The starting design was a 125-residue nanobody modelled against a bacterial ArdC family protein, with its CDR3 lying along a target loop and its CDR1, CDR2 and framework gathered around the same site. The binding effects described here, like the structures, were predicted by computer rather than measured.

Target: NYSFRNTVLIAMQNPDASLVAGFYAWKNNFERNVMKGQKGIKIIAPSPYKIKQERQKIDPHTQKPVIGKDGKPVTEEKEVSIPAYKVVSVFDVSQTEG

Starting nanobody: EVQLVESGGGLVQPGGSLRLSCAASGVTFGTYTVGWFRQAPGKGREFVATHLTAGGKSRTNYADSVKGRFTISRDNAGNSVYLQMNSLRAEDTAVYYCLFGRFFIAYYSPANLYWGQGTQVTVSS

The predicted pose of the binder on its target:
Amino acid sequence: NYSFRNTVLIAMQNPDASLVAGFYAWKNNFERNVMKGQKGIKIIAPSPYKIKQERQKIDPHTQKPVIGKDGKPVTEEKEVSIPAYKVVSVFDVSQTEG
Amino acid sequence: EVQLVESGGGLVQPGGSLRLSCAASGVTFGTYTVGWFRQAPGKGREFVATHLTAGGKSRTNYADSVKGRFTISRDNAGNSVYLQMNSLRAEDTAVYYCLFGRFFIAYYSPANLYWGQGTQVTVSS
Repeated sequence: NYSFRNTVLIAMQNPDASLVAGFYAWKNNFERNVMKGQKGIKIIAPSPYKIKQERQKIDPHTQKPVIGKDGKPVTEEKEVSIPAYKVVSVFDVSQTEG
Repeated sequence: EVQLVESGGGLVQPGGSLRLSCAASGVTFGTYTVGWFRQAPGKGREFVATHLTAGGKSRTNYADSVKGRFTISRDNAGNSVYLQMNSLRAEDTAVYYCLFGRFFIAYYSPANLYWGQGTQVTVSS
């Protein structure tokens, strides 16, 4: 579980943490700023990205590939979302000031 | 839907005490942080206290301005949060808001945070 694993990661890095949010979330949701010099708590966050893939164009009526005048299948570009993750920094309320 | 209702505010003389309560409904039990923020006229929202119980351990954080004077607590059987405020000062005058939120607020999903409507605390002679 992504949420559970991040909870463990936070507790290991700051065992006193009680309310944790990202750098911009503190400003945007709480009107608070992370203090200078504070060490971020590292967690793993989803970071999916999109790529374009060519695939055969399918006629919605026949459910068969669309064939061009040259007798070859017509292709089209489709966006596909690829799962990925990145390490991000988050901060406890004790690391912020308002 | 989640609802938070604060109570216990009022007018009190410096040095006095008040106990704020916050009743929550519509929330599913889990690892939730409870807390208090306050806002004085013309100022931004100020952190007061947070409390989290997870894995049988309690974690609390207090703003430096209230340490030793304020105590946050939670009713183990219910959906209630309390703030005991002792040795009150004029600077404590504010609207106090209770908070229920997930321990970790996802960077891209601020919707895991709930605020009450607020209760006025006025400390004046």

Residues are numbered sequentially along each chain, without an antibody numbering scheme. The binder's Phe103 and Ile105 made backbone hydrogen bonds with target Val20, while its Thr33, Thr50, Arg59 and Asn61 hydrogen-bonded to the target loop at Pro15 to Ser18. Binder Phe37, Leu113 and Trp115 rested against target Phe30. Each mutant was built from the running best, initially this design, and compared with it. Edited positions always belong to the binder.

The first mutant was p.Arg59Glu + p.Ile105Tyr + p.Tyr107Phe. Arg59, in CDR2, hydrogen-bonded to the backbone of target Pro15 and Ala17; in CDR3, Ile105 touched target Phe30 and Tyr107 grazed target Gly22. The predicted effect was strongly negative, and no reliable pose emerged. Glutamate cannot donate hydrogen bonds to backbone carbonyls and may have been repelled by target Asp16, although the other edits could share the blame.

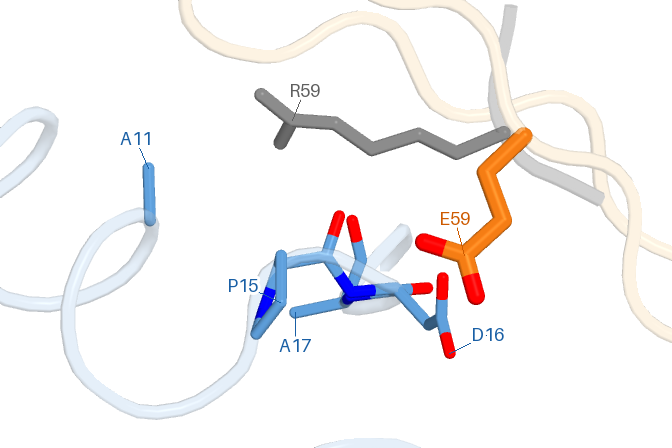
The p.Arg59Glu edit laid onto the earlier design's pose near target Pro15, Asp16 and Ala17, with the old side chain gray, the new one orange and target residues blue. In every panel, a dashed line is a polar contact in that particular model; the discussion ignores those that don't recur across predictions.

In p.Thr33Ile + p.Arg59Leu + p.Phe104Tyr, Arg59 changed along with CDR1's Thr33, which hydrogen-bonded to the backbone of target Ser18, and CDR3's Phe104, which sat among target Ile10, Val20, Ile43 and Val90. A large negative effect was predicted. The complex could not be modelled with confidence, but the edits removed two hydrogen-bonding side chains and added a hydroxyl where the target is greasy.

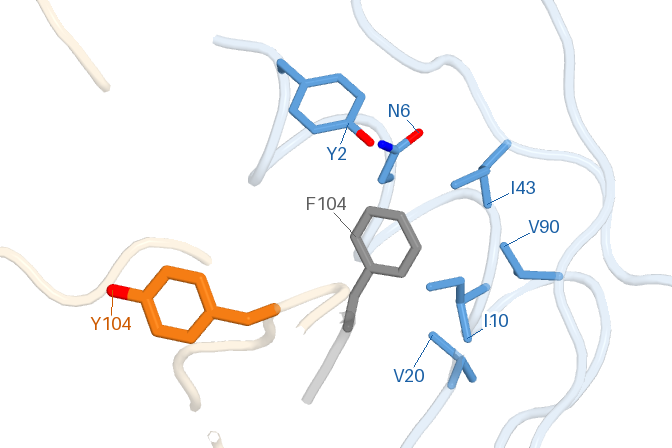
The p.Phe104Tyr edit with target Ile10, Val20, Ile43 and Val90.

The mutant p.Tyr107Asn + p.Leu113Arg altered two CDR3 residues, one brushing target Gly22 and the other lying against target Phe30. Its predicted effect was negative, with no dependable pose. Placing a charge in the hydrophobic cluster around that target ring is one possible cause.

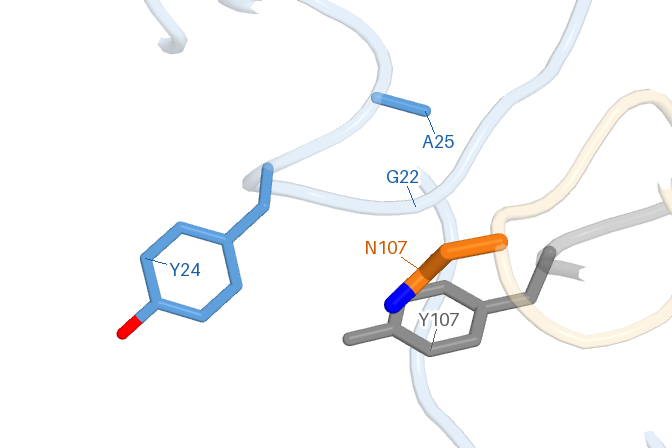
The p.Tyr107Asn edit with target Gly22, Tyr24 and Ala25.

Next came p.Leu52Trp + p.Phe103Leu. Leu52, in CDR2, touched target Ser18, and Phe103 covered target Thr7, Ile10, Ser18 and Val20. The effect was predicted to be negative, and the binder's placement was uncertain. Tryptophan may have crowded the target loop, or leucine may have covered too little of it.

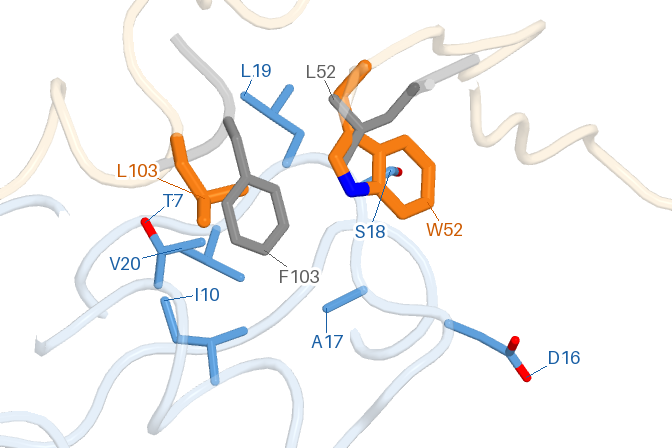
The p.Phe103Leu and p.Leu52Trp edits with target Thr7, Ile10 and Asp16 to Val20.

With p.Thr33Asp + p.Phe103Ser + p.Phe104Leu, the threonine bonded to target Ser18 changed together with both phenylalanines beside target Ile10 and Val20. The prediction was strongly negative and gave no trustworthy pose. Serine offers little hydrophobic surface and aspartate is costly to bury, so this result said little about Leu104 itself.

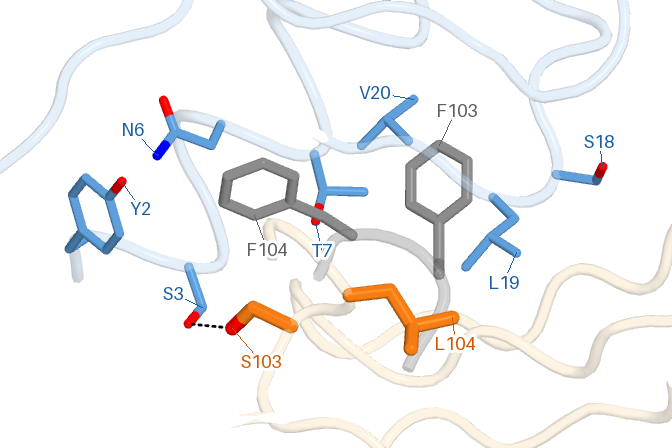
The p.Phe104Leu and p.Phe103Ser edits with target Asn6, Thr7, Ser18 and Val20.

The pair p.Arg59Phe + p.Tyr107Ile replaced the arginine lying over target Asp16 and the tyrosine at the edge of target Gly22. Here too the predicted effect was large and negative, without a credible pose. Like glutamate and leucine, phenylalanine could not supply arginine's hydrogen bonds, a plausible common cause.

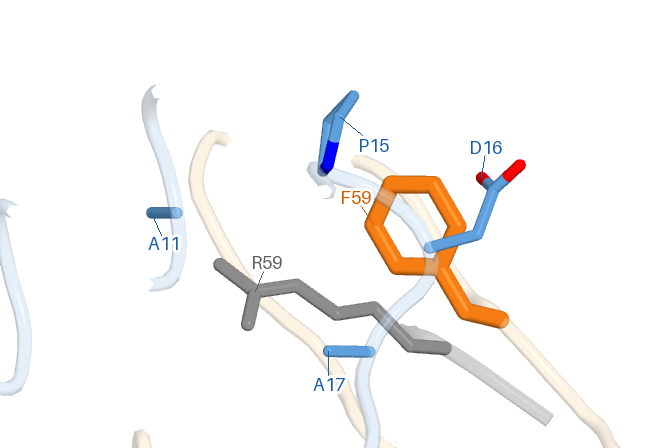
The p.Arg59Phe edit with target Ala11, Pro15, Asp16 and Ala17.

In p.Leu52Ala + p.Pro110Ile, the leucine against target Ser18 was shortened, and a CDR3 proline that only skimmed target Asn29 was replaced. The predicted effect was positive, making this the running best. Ala52 still touched target Ser18, and Ile110 reached target Asn29 and Phe30. Binder Arg59 added contacts with target Ala17 and Ser18, while binder Ala106 gained a backbone hydrogen bond with target Gly22. Either edit may have let the binder settle closer.

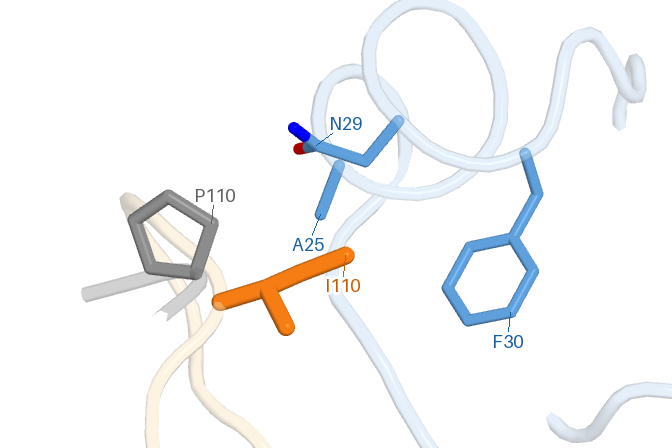
The p.Pro110Ile edit with target Ala25, Asn29 and Phe30.

Two CDR2 neighbours changed in p.Ala54Val + p.Gly55Phe. Ala54 had grazed target Thr7, and Gly55 had no lasting contact. A positive effect was predicted, and both edits were carried forward. Val54 remained peripheral, but Phe55 spread across target Phe4, Thr7, Val8 and Ala11. Covering this largely nonpolar helix face could explain the gain, though the pair was not separated.

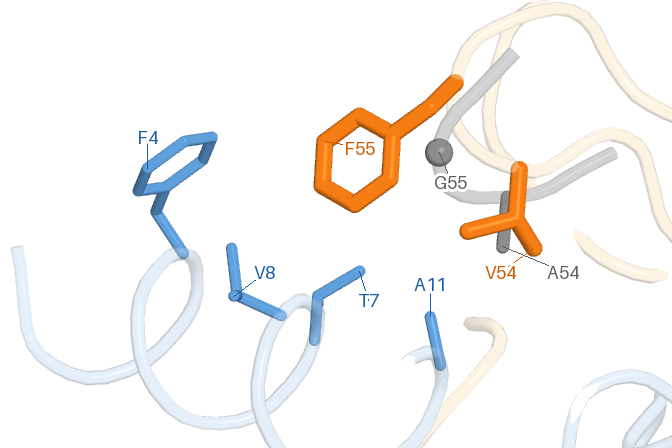
The p.Gly55Phe and p.Ala54Val edits with target Phe4, Thr7, Val8 and Ala11.

The mutant p.Thr31Ile + p.Phe104Leu + p.Ile110Gly involved all of the following: a CDR1 threonine without steady contact, the phenylalanine in the target's Ile10, Val20, Ile43 and Val90 patch (now also touching target Asn6), and the isoleucine on target Asn29 and Phe30. Its predicted effect was positive, and it became the running best. Ile31 met target Thr7, Leu104 kept all four hydrophobic partners, and Gly110 lost contact. The patch apparently did not require a ring, and Ile110's contacts seemed dispensable.

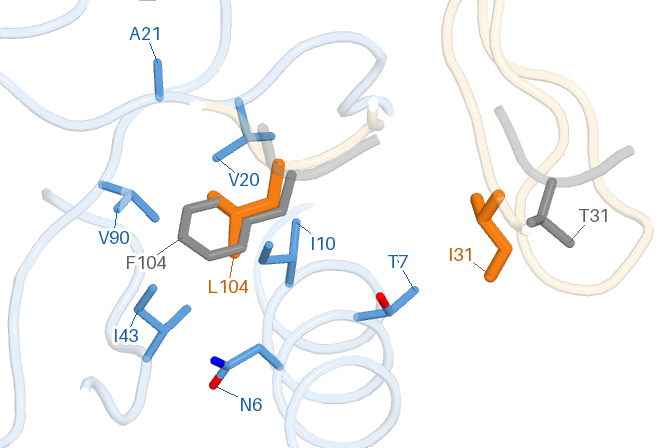
The p.Phe104Leu and p.Thr31Ile edits with target Thr7, Ile10, Val20, Ile43 and Val90.

Then came p.Arg59Val + p.Tyr107Asp. Arg59 lay along target Pro15 to Ser18 with its two hydrogen bonds, and Tyr107 now rested on target Ala45 and Pro46. The predicted effect was negative. Val59 reached only target Asp16, Asp107 merely brushed target Ala25, and the binder shifted, drawing its Phe103 off target Thr7 and Ile10. The short replacements probably gave up two anchors.

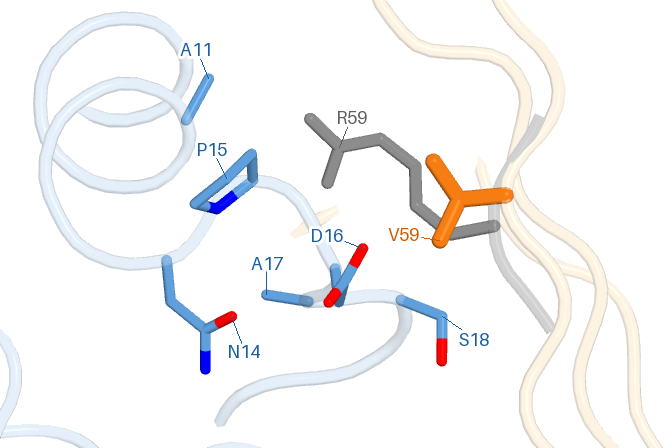
The p.Arg59Val edit with target Asn14 to Ser18.

Three side chains grew in p.Thr50His + p.Leu104Tyr + p.Ile105Trp. CDR2's Thr50 hydrogen-bonded to target Ser18, Leu104 occupied the hydrophobic patch, and Ile105 touched target Leu19 and Phe30. The effect was predicted to be strongly negative. No convincing pose remained to inspect, but crowding at the centre of the interface seems likely.

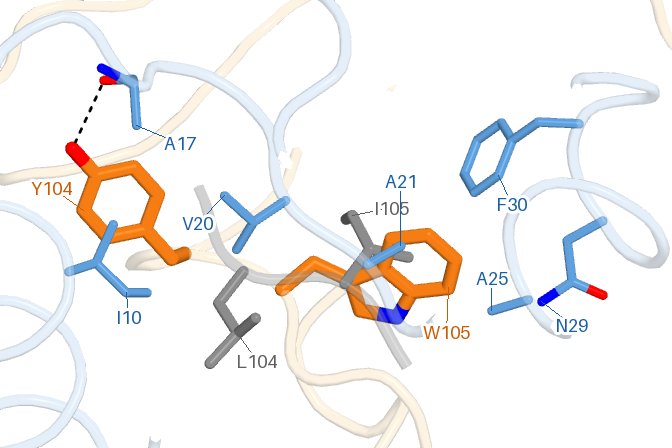
The p.Leu104Tyr and p.Ile105Trp edits with target Ile10, Val20, Ala21 and Phe30.

The mutant p.Thr33Ile + p.Thr53Ile + p.Ser58Gly replaced the threonine bonded to the backbone of target Ser18 and two CDR2 residues with no stable contact. A negative effect was predicted. Ile33 touched target Ser18 and Leu19 without the hydrogen bond, the other two stayed clear, and the pose moved, taking binder Phe103 away from target Thr7, Ile10 and Ala17. The threonine hydroxyl may have helped position the binder.

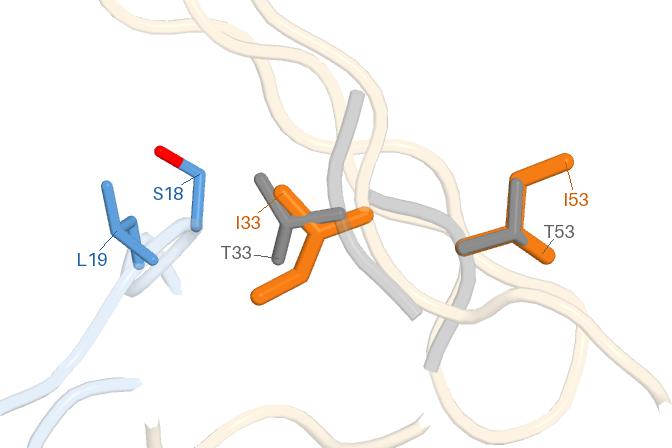
The p.Thr33Ile and p.Thr53Ile edits with target Ser18 and Leu19.

In p.Val34Met + p.Ala106Asp + p.Ala111Asn, CDR3's Ala106 lightly touched target Ala25, while Val34 in CDR1 and Ala111 in CDR3 had no regular partners. The predicted effect was positive, and all three edits entered the running best. Asp106 hydrogen-bonded to the backbone of target Gly22, and the others remained out of contact. A carboxylate suits an exposed backbone NH, though indirect help from Met34 or Asn111 could not be excluded.

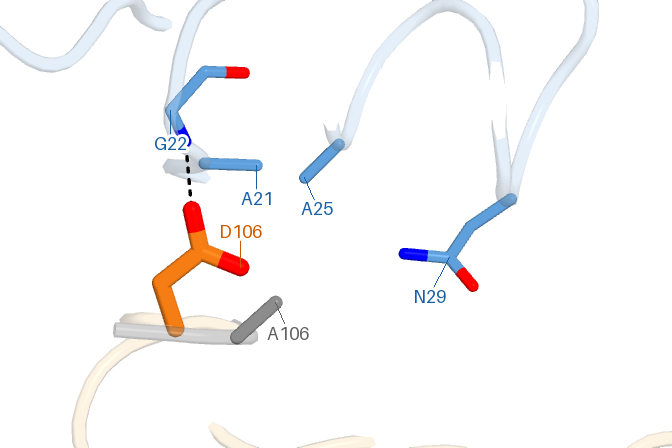
The p.Ala106Asp edit with target Ala21, Gly22, Ala25 and Asn29.

The combination p.Thr50Leu + p.Leu104Asp + p.Asp106Gly changed the residues bonded to target Ser18 and Gly22, plus the leucine in the hydrophobic patch. Its predicted effect was negative. Leu50 touched target Leu19 and Val93, Asp104 retained only target Ile10, and Gly106 lost contact. Two missing hydrogen bonds and a charge facing nonpolar residues probably outweighed the added packing.

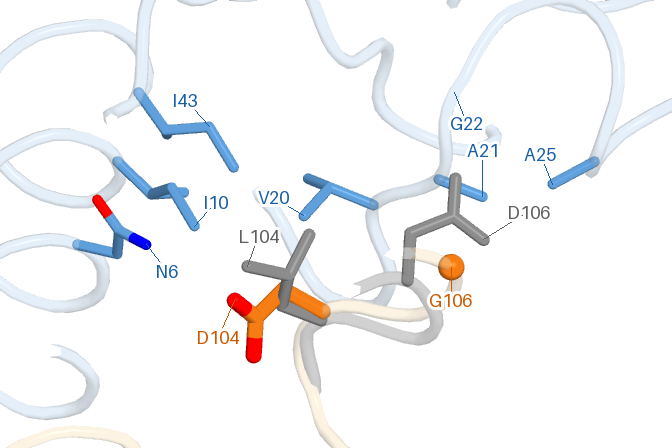
The p.Leu104Asp and p.Asp106Gly edits with target Ile10, Val20, Gly22 and Ile43.

In p.Phe103Tyr + p.Ile105Leu, both residues bonded to the backbone of target Val20 changed. Phe103 covered target Thr7, Ile10, Ala17, Ser18 and Val20, and Ile105 touched target Leu19, Ala21 and Phe30. The predicted effect was neutral, so the running best stayed. Both replacements kept those contacts. Tyr103 added a hydrogen bond to the backbone of target Ala17 while binder Arg59 lost its own, perhaps an even exchange.

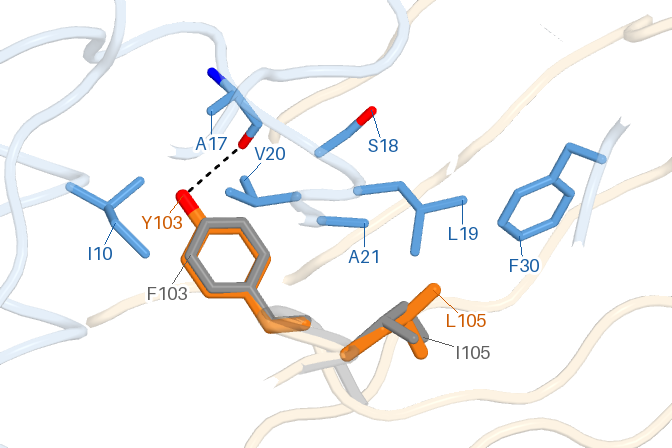
The p.Phe103Tyr and p.Ile105Leu edits with target Ile10, Ala17 to Ala21, and Phe30.

The same phenylalanine changed in p.Phe103Tyr + p.Asp106Leu + p.Tyr108Asn, alongside the aspartate bonded to target Gly22 and a CDR3 tyrosine skimming target Ser3 and Thr7. This time the prediction was negative. Tyr103 again bonded to target Ala17 but stopped packing against target Val20, Leu106 lost the hydrogen bond, and Asn108 had no steady partner. Because Tyr103 had been tolerated before, the other two edits were the likelier causes.

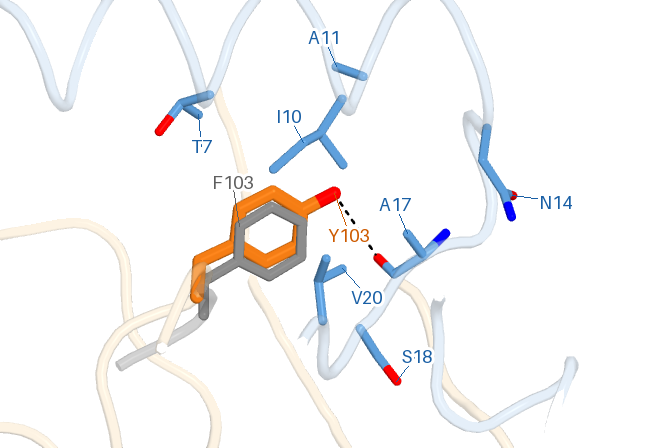
The p.Phe103Tyr edit with target Thr7, Ile10, Ala17, Ser18 and Val20.

The pair p.Phe55Asn + p.Leu113Phe exchanged the ring on the target's Phe4 to Ala11 helix and the leucine against target Asn29 and Phe30. Essentially no change was predicted, and neither edit was kept. Asn55 left the helix, while Phe113 held the same partners as leucine. The contacts did not clearly explain this: either Phe55 mattered less than it appeared to, or Phe113 compensated.

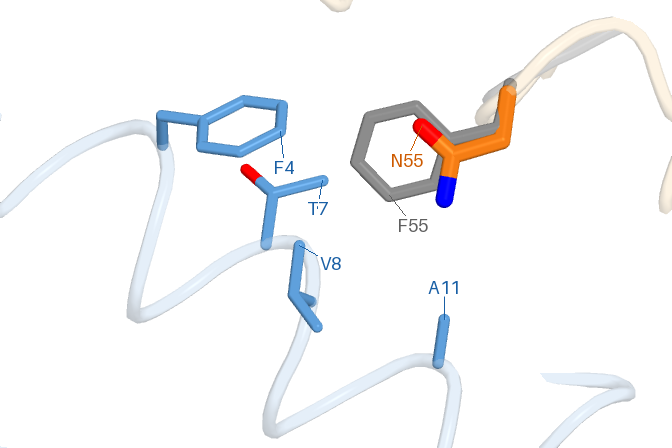
The p.Phe55Asn edit with target Phe4, Thr7, Val8 and Ala11.

In p.Thr33Ile + p.Ile105Val, the threonine bonded to target Ser18 changed with the isoleucine against target Leu19, Ala21 and Phe30. The predicted effect was strongly negative. Ile33 lacked the hydrogen bond, Val105 no longer reached target Leu19, and binder Asp106 lost its bond to target Gly22. Two small edits together probably loosened the hold on the central target loop.

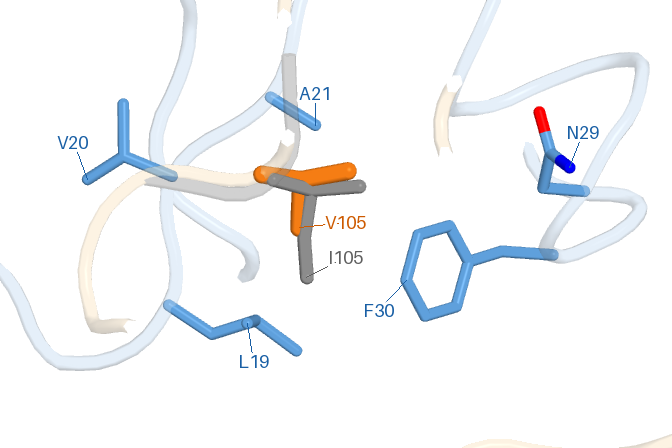
The p.Ile105Val edit with target Leu19, Val20, Ala21 and Phe30.

The overall best was therefore the mutant that introduced Asp106. It had a confidently modelled interface and was predicted to be far better than the start, differing from it by p.Thr31Ile + p.Val34Met + p.Leu52Ala + p.Ala54Val + p.Gly55Phe + p.Phe104Leu + p.Ala106Asp + p.Pro110Gly + p.Ala111Asn.

Final nanobody: EVQLVESGGGLVQPGGSLRLSCAASGVTFGIYTMGWFRQAPGKGREFVATHATVFGKSRTNYADSVKGRFTISRDNAGNSVYLQMNSLRAEDTAVYYCLFGRFLIDYYSGNNLYWGQGTQVTVSS

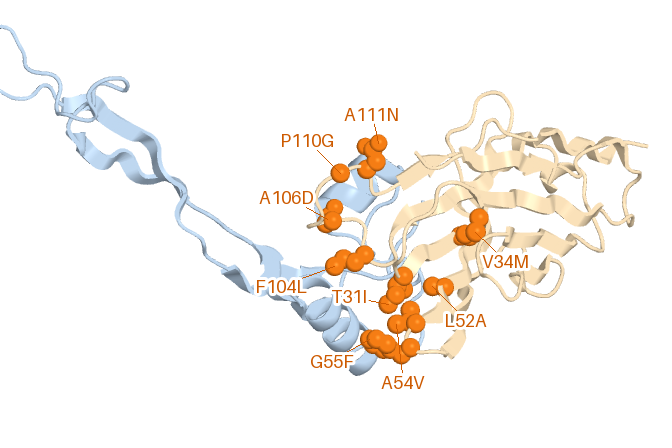
The whole final complex, with the target pale blue, the binder pale orange and side chains that differ from the start as orange spheres.

Since edits always came in groups, the preferences at individual positions remain inferences. The predictions favored a binder that hydrogen-bonded along the target loop from Pro15 to Gly22, using Thr33, Thr50, Arg59, Asn61 and Asp106 together with the backbone of positions 103 and 105. Every mutant that replaced binder Thr33, Thr50, Arg59 or Asp106 fared worse.

Around that loop, the predictions favored fitted hydrophobic side chains on the binder: an aromatic ring at 103, leucine or phenylalanine at 104 for the target's Ile10, Val20, Ile43 and Val90 patch, and isoleucine or leucine at 105. They also favored Tyr107, finally against target Ile43, Ala45 and Val88, and leucine or phenylalanine at 113 beside target Phe30. A small residue at binder position 52 accompanied a gain, as did Phe55, whose contribution was less certain. The changes to avoid, by these predictions, were losing the loop's hydrogen bonds, shrinking 103, putting tyrosine or aspartate at 104, using a large ring or valine at 105, and placing a charge at 113.